Engineer: How does an antibody grip a site where charged side chains sit among exposed aromatic rings? The target is a Pseudomonas cold shock domain-containing protein: MNDLLQGRVAWFDTDQAFGCILGANGVSFLLQGRHLLDPGTPPCRGQVYQFKPVYRKNAWWALQASPLLPLPDELTVGVPDDHPN

The starting Fv is: VH: EVQLVESGGGLVQPGGSLKLSCAASGFTFSDFAMNWVRQAPGKGLEWVARILSEAVDGDTYYADSVKDRFTISRDDSKNTAYLQMNNLKTEDTAVYYCARKSEGFDKGFEYWGQGTLVTVSS VL: QTVVTQEPSLTVSPGGTVTLTCGSSTGAITTRNDVNWVQQKPGQAPRGLIGSTNIRLSGTPARFSGSLLGGKAALTLSGVQPEDEAEYYCLLIYVNGLVFGGGTKLTVL

A model of the two together, with the target as the first chain:
Amino acid sequence: MNDLLQGRVAWFDTDQAFGCILGANGVSFLLQGRHLLDPGTPPCRGQVYQFKPVYRKNAWWALQASPLLPLPDELTVGVPDDHPN
Amino acid sequence: EVQLVESGGGLVQPGGSLKLSCAASGFTFSDFAMNWVRQAPGKGLEWVARILSEAVDGDTYYADSVKDRFTISRDDSKNTAYLQMNNLKTEDTAVYYCARKSEGFDKGFEYWGQGTLVTVSS
Amino acid sequence: QTVVTQEPSLTVSPGGTVTLTCGSSTGAITTRNDVNWVQQKPGQAPRGLIGSTNIRLSGTPARFSGSLLGGKAALTLSGVQPEDEAEYYCLLIYVNGLVFGGGTKLTVL
Repeated sequence: MNDLLQGRVAWFDTDQAFGCILGANGVSFLLQGRHLLDPGTPPCRGQVYQFKPVYRKNAWWALQASPLLPLPDELTVGVPDDHPN
Repeated sequence: EVQLVESGGGLVQPGGSLKLSCAASGFTFSDFAMNWVRQAPGKGLEWVARILSEAVDGDTYYADSVKDRFTISRDDSKNTAYLQMNNLKTEDTAVYYCARKSEGFDKGFEYWGQGTLVTVSS
Repeated sequence: QTVVTQEPSLTVSPGGTVTLTCGSSTGAITTRNDVNWVQQKPGQAPRGLIGSTNIRLSGTPARFSGSLLGGKAALTLSGVQPEDEAEYYCLLIYVNGLVFGGGTKLTVL
């Protein structure tokens, strides 16, 4: 079956290729640029991503991360952010 | 107080090699990605390579025009980034700058060095 | 592959207002993009002006502002001064690289 999770991008620094997804389960997942399925599309705060959860380096990571379809305007506009920056 | 100082430029023949250095000071070097950007005489800016911090495994990225010929590296104990340039071509002639993004996740390339000139000519 | 396009040159009078634009070959520039603006005066190293599309970097005068306009990034100079004569580059930041525009040469006459 499917071992993917969903979450929202909390933040991502594109030059550092590093960020964080807040999983739907309340767990934070570190996001690394090499694990983006489409690295030409920058992750944005509030976007919904699906990813494979992997525990390594004493933390949870989001591997094989991709934005949930459809994209991009629906993810950019339509999702309220309950976690103000 | 943030300073970036490039060195190692010079005149080299096509097919030759050269290693550039970017000495950094005034900040915690190991926390930042570093980028090389070049500018051919009379031309615009062109990105060359980026190296990430060790927190993200020191991943490297290259422009297609230099891939497999150039290698970016860093030595955090010396606060220095490097650009090893092999099999140099005349189109690699440029001033080479190193650049660092501002502190914080959502800002831009605030800090630039003064550049070092690489001339590739027969 | 992505080509970033800027006006090759623009002219503005001192005290005037000018807007430089930055477009992408892959589609509209949106809030999902990370746009920077860099100034370079003749014979000098580049200087960062604007990051994250609209955030002035340290030392950037208030007369510079960044925005999105009609699917392009824009740099607006209000109350232009003679020292603003320079070349201005936009760049898009991606995980796998940076893409610079060709630069706009701003002449202040």

Analyst: Charges need partners, and rings need nonpolar cover. All structures and binding effects here are computed, not measured. Binder residues carry HC or LC, for heavy or light chain; the rest are the target's. Numbering runs sequentially along each chain.

Engineer: Does the HC D31P variant bind less well than the starting parent?

Analyst: Yes, it is predicted to bind less well. In CDR-H1, the HC Asp31 backbone hydrogen-bonds to Gln16. Proline may distort that backbone, though the variant has no reliable pose to inspect.

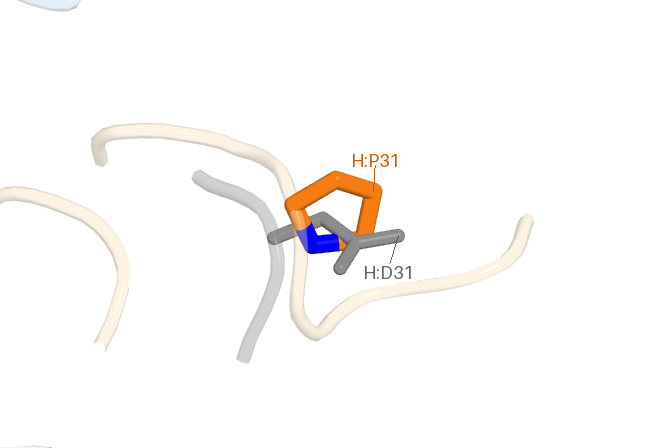
HC D31P, old side chain gray and new orange, with no target residue (otherwise blue) near enough to draw. Here and below, any dashes link polar atoms that lie close in one sampled model; a bond that most other predictions lack is treated as absent in the text.

Engineer: Summarise the consequence of HC D31H, A33H and R50Y.

Analyst: Reduced predicted binding. In the parent, HC Asp31 and Ala33 hold Gln16, while HC Arg50 salt-bridges Asp15. Three rings might crowd this area, but their placement is uncertain and none can be singled out.

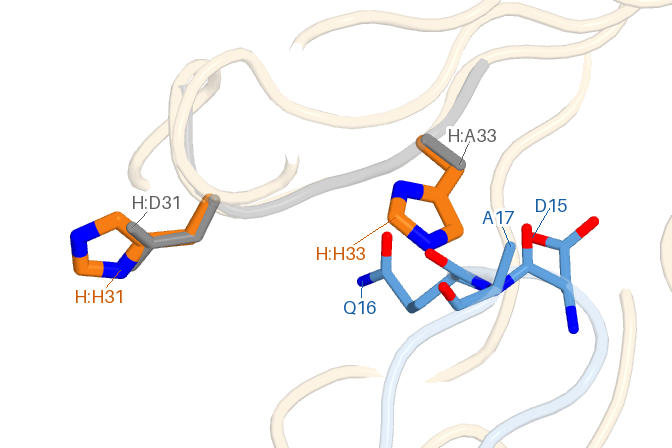
HC A33H and D31H overlaid on the parent's pose, beside Asp15, Gln16 and Ala17.

Engineer: Does HC A33T give the target a stronger partner?

Analyst: No, a roughly equivalent one is predicted, so the parent stays. Alanine rests against Asp15 and Gln16; threonine hydrogen-bonds to Gln16 and the Asp15 backbone. HC Asn35 loses its bond to Asp15, so gains and losses may cancel.

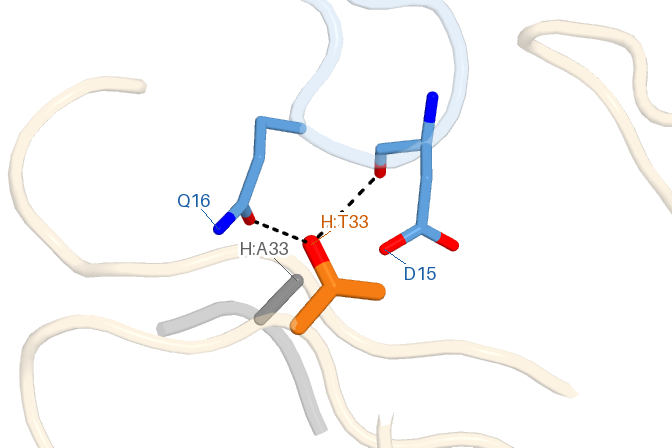
HC A33T beside Asp15 and Gln16.

Engineer: Following HC R50S, how does the binder compare?

Analyst: It is predicted to bind worse. No dependable pose emerges, but serine is short and neutral, so losing the CDR-H2 salt bridge to Asp15 is the likely cause.

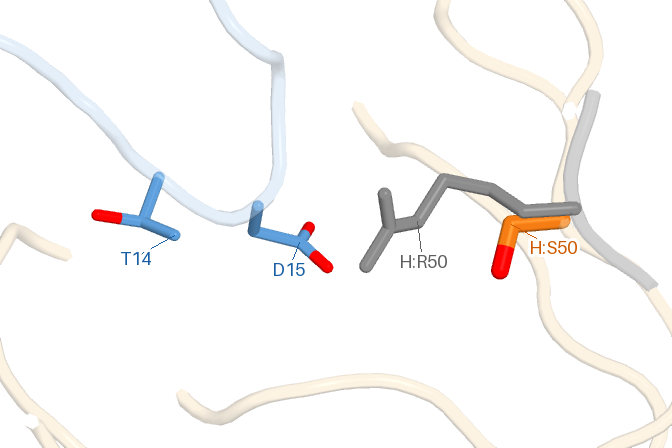
HC R50S beside Thr14 and Asp15.

Engineer: If HC R50Y and LC R32L were the only differences, would binding stay the same?

Analyst: No, it is expected to decrease. One arginine pairs with Asp15; the other, in CDR-L1, touches Cys44 and Pro72 and hydrogen-bonds to Gln47. Either loss could matter, and the new geometry is unresolved.

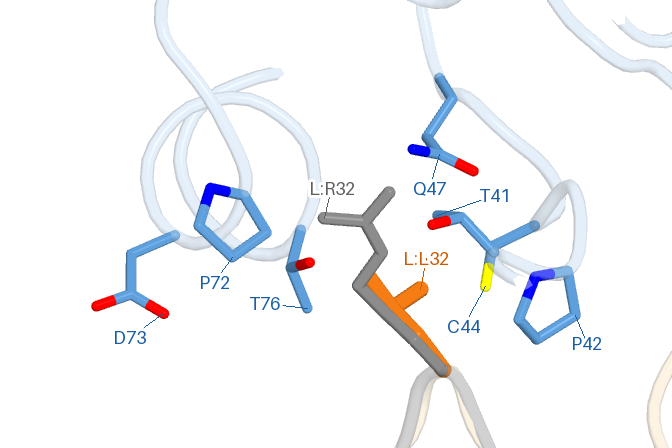
LC R32L overlaid on the parent's pose, near Cys44, Gln47, Pro72 and Asp73.

Engineer: Evaluate HC A55I with HC F105I.

Analyst: It probably outperforms the parent, and replaces it. HC Ala55 only grazes Trp61, whereas isoleucine reaches Phe18, plausibly covering more nonpolar surface. In CDR-H3, HC Ile105 keeps phenylalanine's contact with Trp11 but not Asp13. Their separate contributions are unknown.

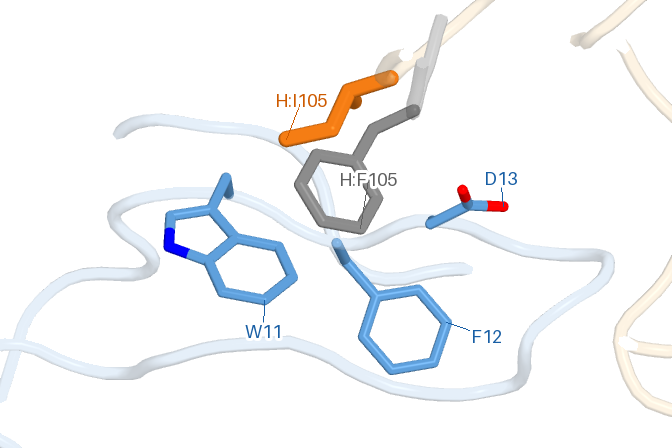
HC F105I beside Trp11, Phe12 and Asp13.

Engineer: Does HC V56T with LC T31D and I93S bind less well?

Analyst: Yes, less well in the prediction. HC Thr56 still meets Phe18 and Gln32 but lacks valine's backbone bond to Gln32. LC Ser93 loosens the packing against Thr14 and Asp15, and LC Asp31 makes no lasting contact. LC Asp34 also comes near Asp15, a repulsion that may offset new salt bridges from CDR-H3.

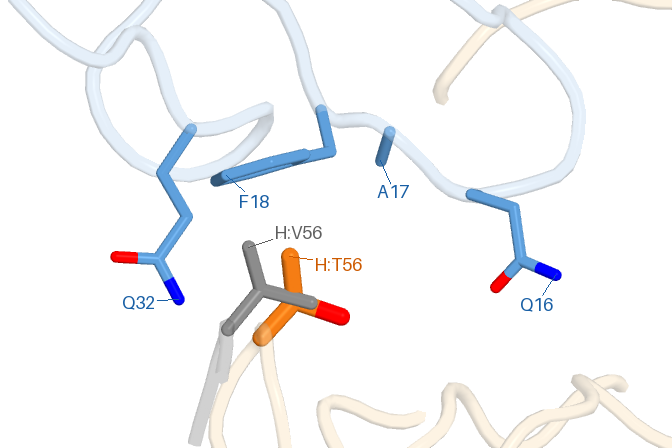
HC V56T beside Phe18 and Gln32.

Engineer: What is the consequence of HC V56P with LC I93G?

Analyst: Reduced predicted binding, with no trustworthy pose. Proline may bend the backbone that bonds to Gln32, while glycine removes the side chain lying against Thr14 and Asp15.

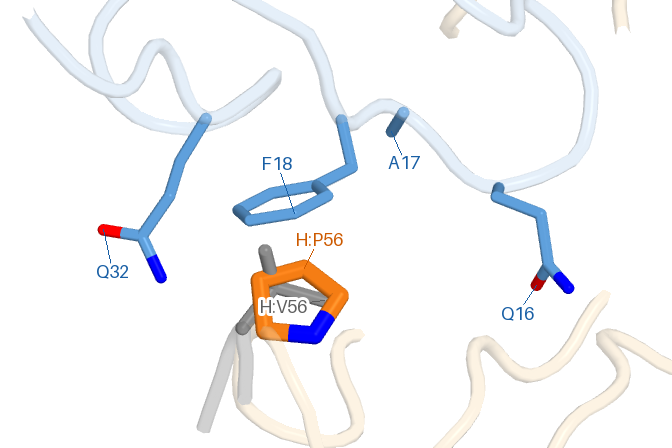
HC V56P beside Phe18 and Gln32.

Engineer: Do HC D106N and F109Y make a stronger partner?

Analyst: Yes, a stronger one is predicted, and it becomes the parent. HC Asp106 hardly reaches Phe12; asparagine, which can donate hydrogen bonds, engages the Phe12 and Thr14 backbone. HC Tyr109 keeps the ring against Asp15 and adds a hydrogen bond, although HC Asn35 loses its own. Neutral donors seem to suit this acidic stretch.

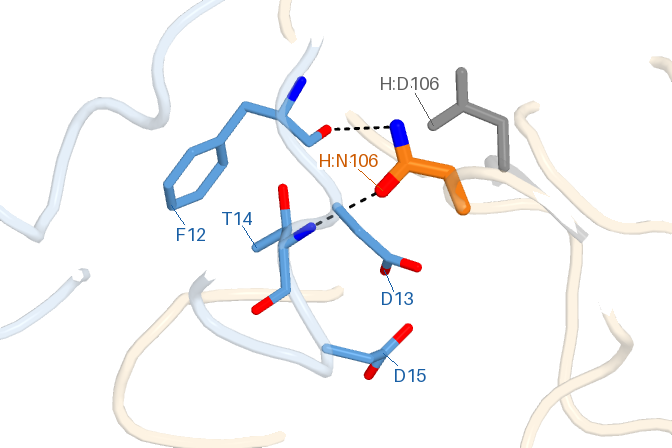
HC D106N beside Phe12, Asp13, Thr14 and Asp15.

Engineer: Following HC I55F and LC Y94L, how does binding compare?

Analyst: It is modelled as worse. HC Phe55 keeps Phe18 and adds Trp61 and a backbone bond to Lys57, while LC Leu94 skims Thr14 and Gly40 as tyrosine does. These contacts don't explain the decline.

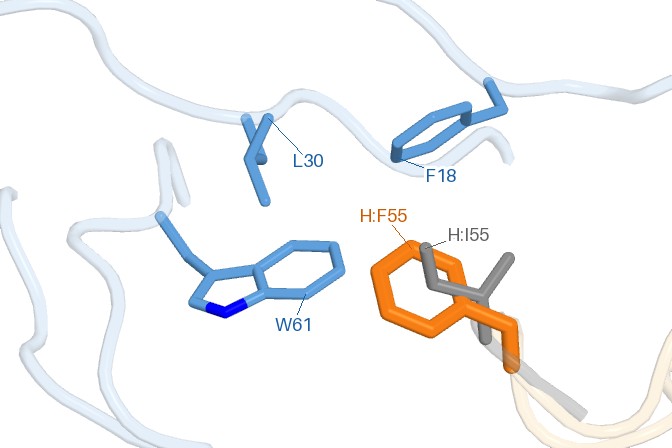
HC I55F beside Phe18, Leu30 and Trp61.

Engineer: With LC I93V alone, would binding remain the same?

Analyst: Yes, about the same is expected, and isoleucine stays. The shorter valine in CDR-L3 keeps Thr14 and lets go of Asp15, suggesting that this particular contact is dispensable.

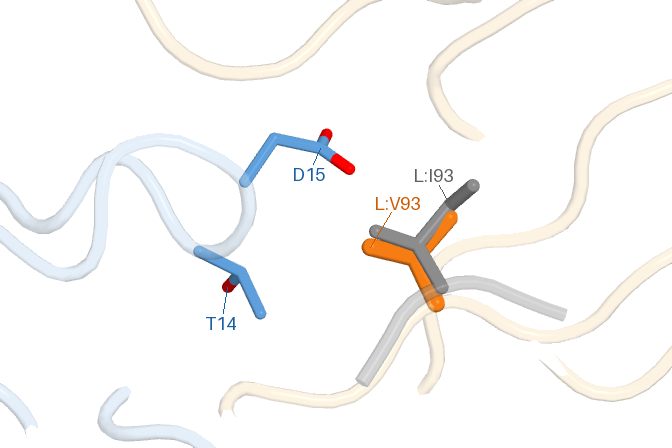
LC I93V beside Thr14 and Asp15.

Engineer: Evaluate HC G58Y.

Analyst: It probably outperforms the parent and is carried forward. Neither glycine nor tyrosine steadily touches the target, but nearby HC Ile55 gains a backbone bond to Lys57. Replacing a flexible glycine may settle CDR-H2.

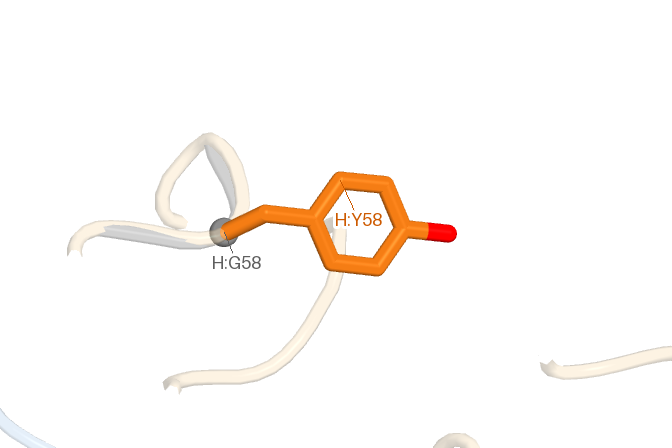
HC G58Y, with the parent overlaid on the new pose and no target residue near enough to draw.

Engineer: Does the variant with LC T31S, N54D and L98S bind less well?

Analyst: No, it is predicted to bind better, and becomes the parent. LC Thr31 and Leu98 brush Asp73 and Asp15 respectively; none of the replacements holds a contact. However, HC Asn35 regains its bond to Asp15, and LC Ile93 gains packing there, so the benefit may be indirect.

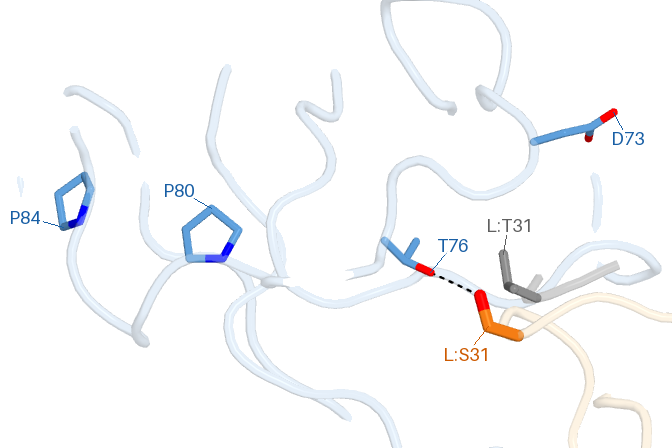
LC T31S near Asp73, Thr76, Pro80 and Pro84.

Engineer: Summarise the effect of HC D59Q with LC Y94H.

Analyst: Greatly reduced predicted binding. HC Asp59 salt-bridges Arg34 and hydrogen-bonds to Gln32; glutamine offers only a hydrogen bond to Arg34. Its CDR-H2 neighbours lose backbone bonds to Lys57 and Gln32 and a salt bridge to Arg56, suggesting a loosened loop. LC His94, like tyrosine, stays peripheral, but may contribute.

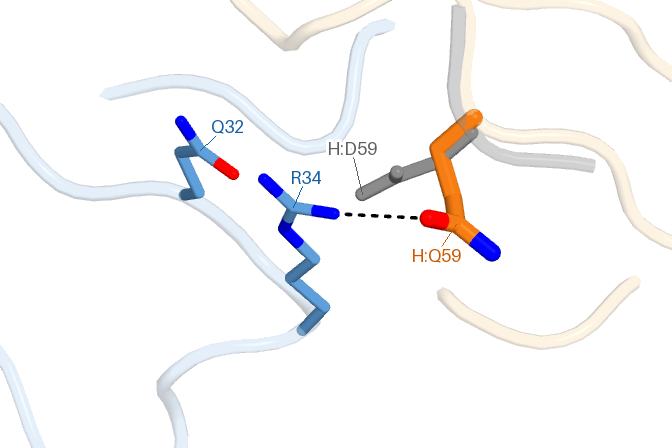
HC D59Q beside Gln32 and Arg34.

Engineer: Do HC R50Q and LC Y94W give a stronger partner?

Analyst: No, a far weaker one is predicted. HC Gln50 hydrogen-bonds to Asp15 but cannot supply arginine's salt bridge. LC Trp94 settles against Gly40 and Pro42, more closely than tyrosine, yet that apparently fails to compensate.

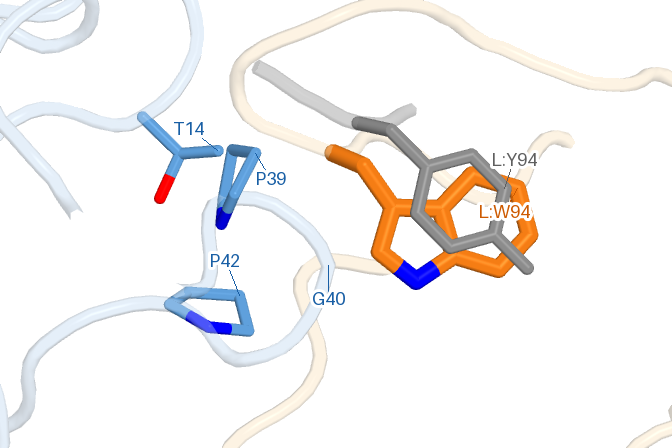
LC Y94W beside Thr14, Pro39, Gly40 and Pro42.

Engineer: Following HC D31N, how does the binder compare?

Analyst: It is predicted to bind comparably, and the parent stays. The backbone bond to Gln16 survives, so loop shape probably matters more here than charge. Elsewhere, LC Arg32 gains a bond to Gln47 while HC Asp57 loses its bridge to Arg34.

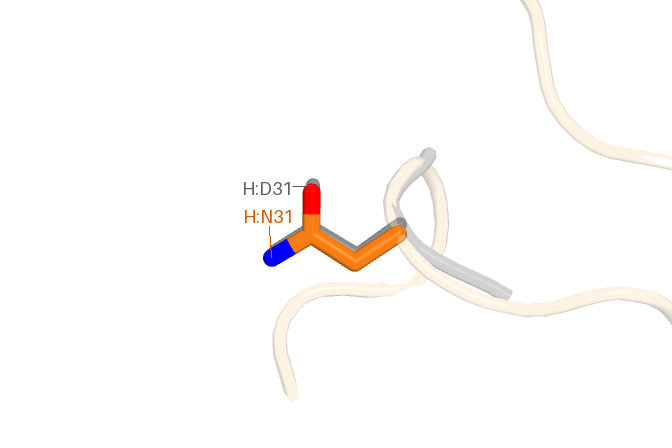
HC D31N, with no target residue near enough to draw.

Engineer: If HC V56H were the only difference, would binding hold steady?

Analyst: No, it is expected to fall sharply. Valine fits against Phe18 and Gln32. The larger, more polar histidine probably does not, though the variant cannot be placed with confidence.

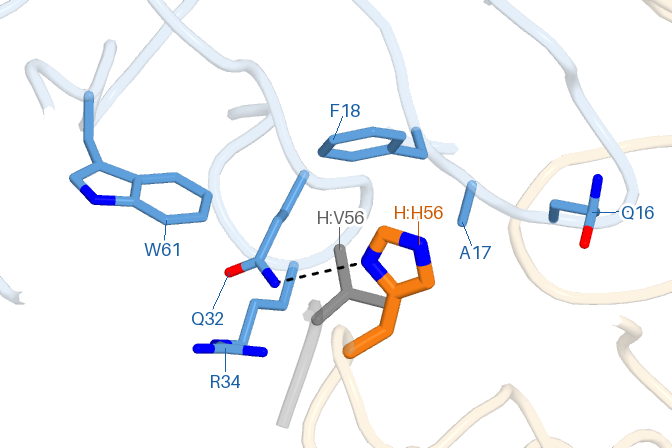
HC V56H near Phe18, Gln32, Arg34 and Trp61.

Engineer: Evaluate HC D59Q with LC N96I.

Analyst: It probably underperforms the parent. LC Ile96 rests on Pro39, which asparagine only brushes. But HC Gln59 again lacks the Arg34 salt bridge, and the same neighbouring backbone bonds disappear. That implicates HC D59Q without isolating it.

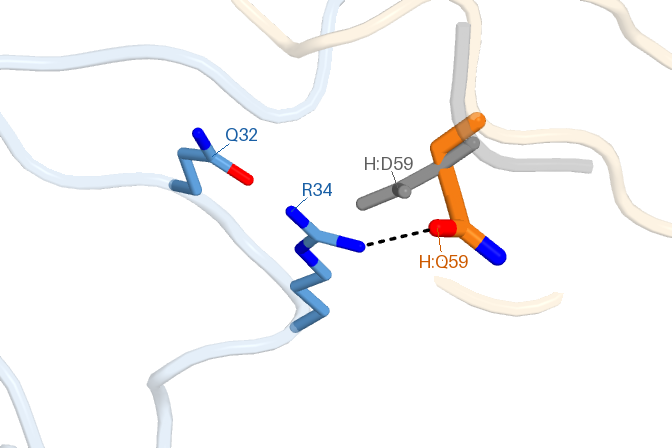
HC D59Q with Gln32 and Arg34.

Engineer: Which design is best overall?

Analyst: The one carrying HC A55I, G58Y, F105I, D106N and F109Y with LC T31S, N54D and L98S. It is predicted to bind far better than the start, through a confidently modelled interface: VH: EVQLVESGGGLVQPGGSLKLSCAASGFTFSDFAMNWVRQAPGKGLEWVARILSEIVDYDTYYADSVKDRFTISRDDSKNTAYLQMNNLKTEDTAVYYCARKSEGINKGYEYWGQGTLVTVSS VL: QTVVTQEPSLTVSPGGTVTLTCGSSTGAITSRNDVNWVQQKPGQAPRGLIGSTDIRLSGTPARFSGSLLGGKAALTLSGVQPEDEAEYYCLLIYVNGSVFGGGTKLTVL

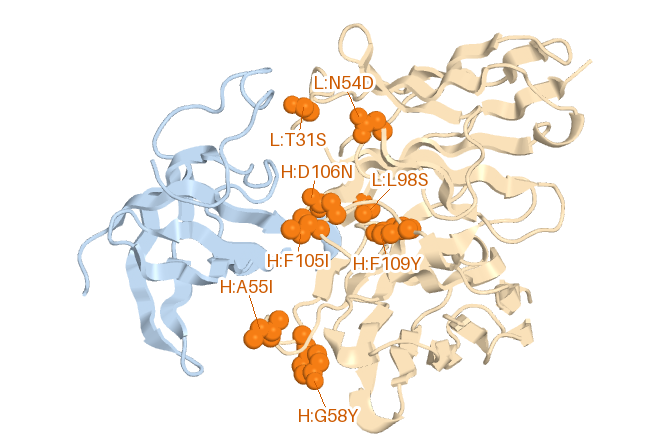
The final complex, target pale blue and binder pale orange, with mutated side chains as orange spheres.

Engineer: What does this target want from a binder?

Analyst: The predictions favor complementary charges. Asp15 takes HC Arg50, supported by hydrogen bonds from HC Asn35 and Tyr109, while Asp13 takes HC Lys101. HC Asn106 bonds to the adjacent target backbone. The basic patch of Arg34, Arg56 and Lys57 takes acidic side chains at HC 57 and 59.

Against the rings, they favor branched aliphatic side chains: HC Ile55 and Val56 on Phe18, HC Ile105 on Trp11, and LC Val95 on Phe12. Isoleucine or valine suits LC 93, and tyrosine at HC 58 appears to help without direct contact.

They disfavor removing the charge at HC 50 and probably HC 59, putting proline at HC 31, or replacing HC Val56, especially with histidine. Extra CDR-L3 packing around Pro39 to Pro42 does not rescue the variants lacking the HC Arg50 or Asp59 salt bridge.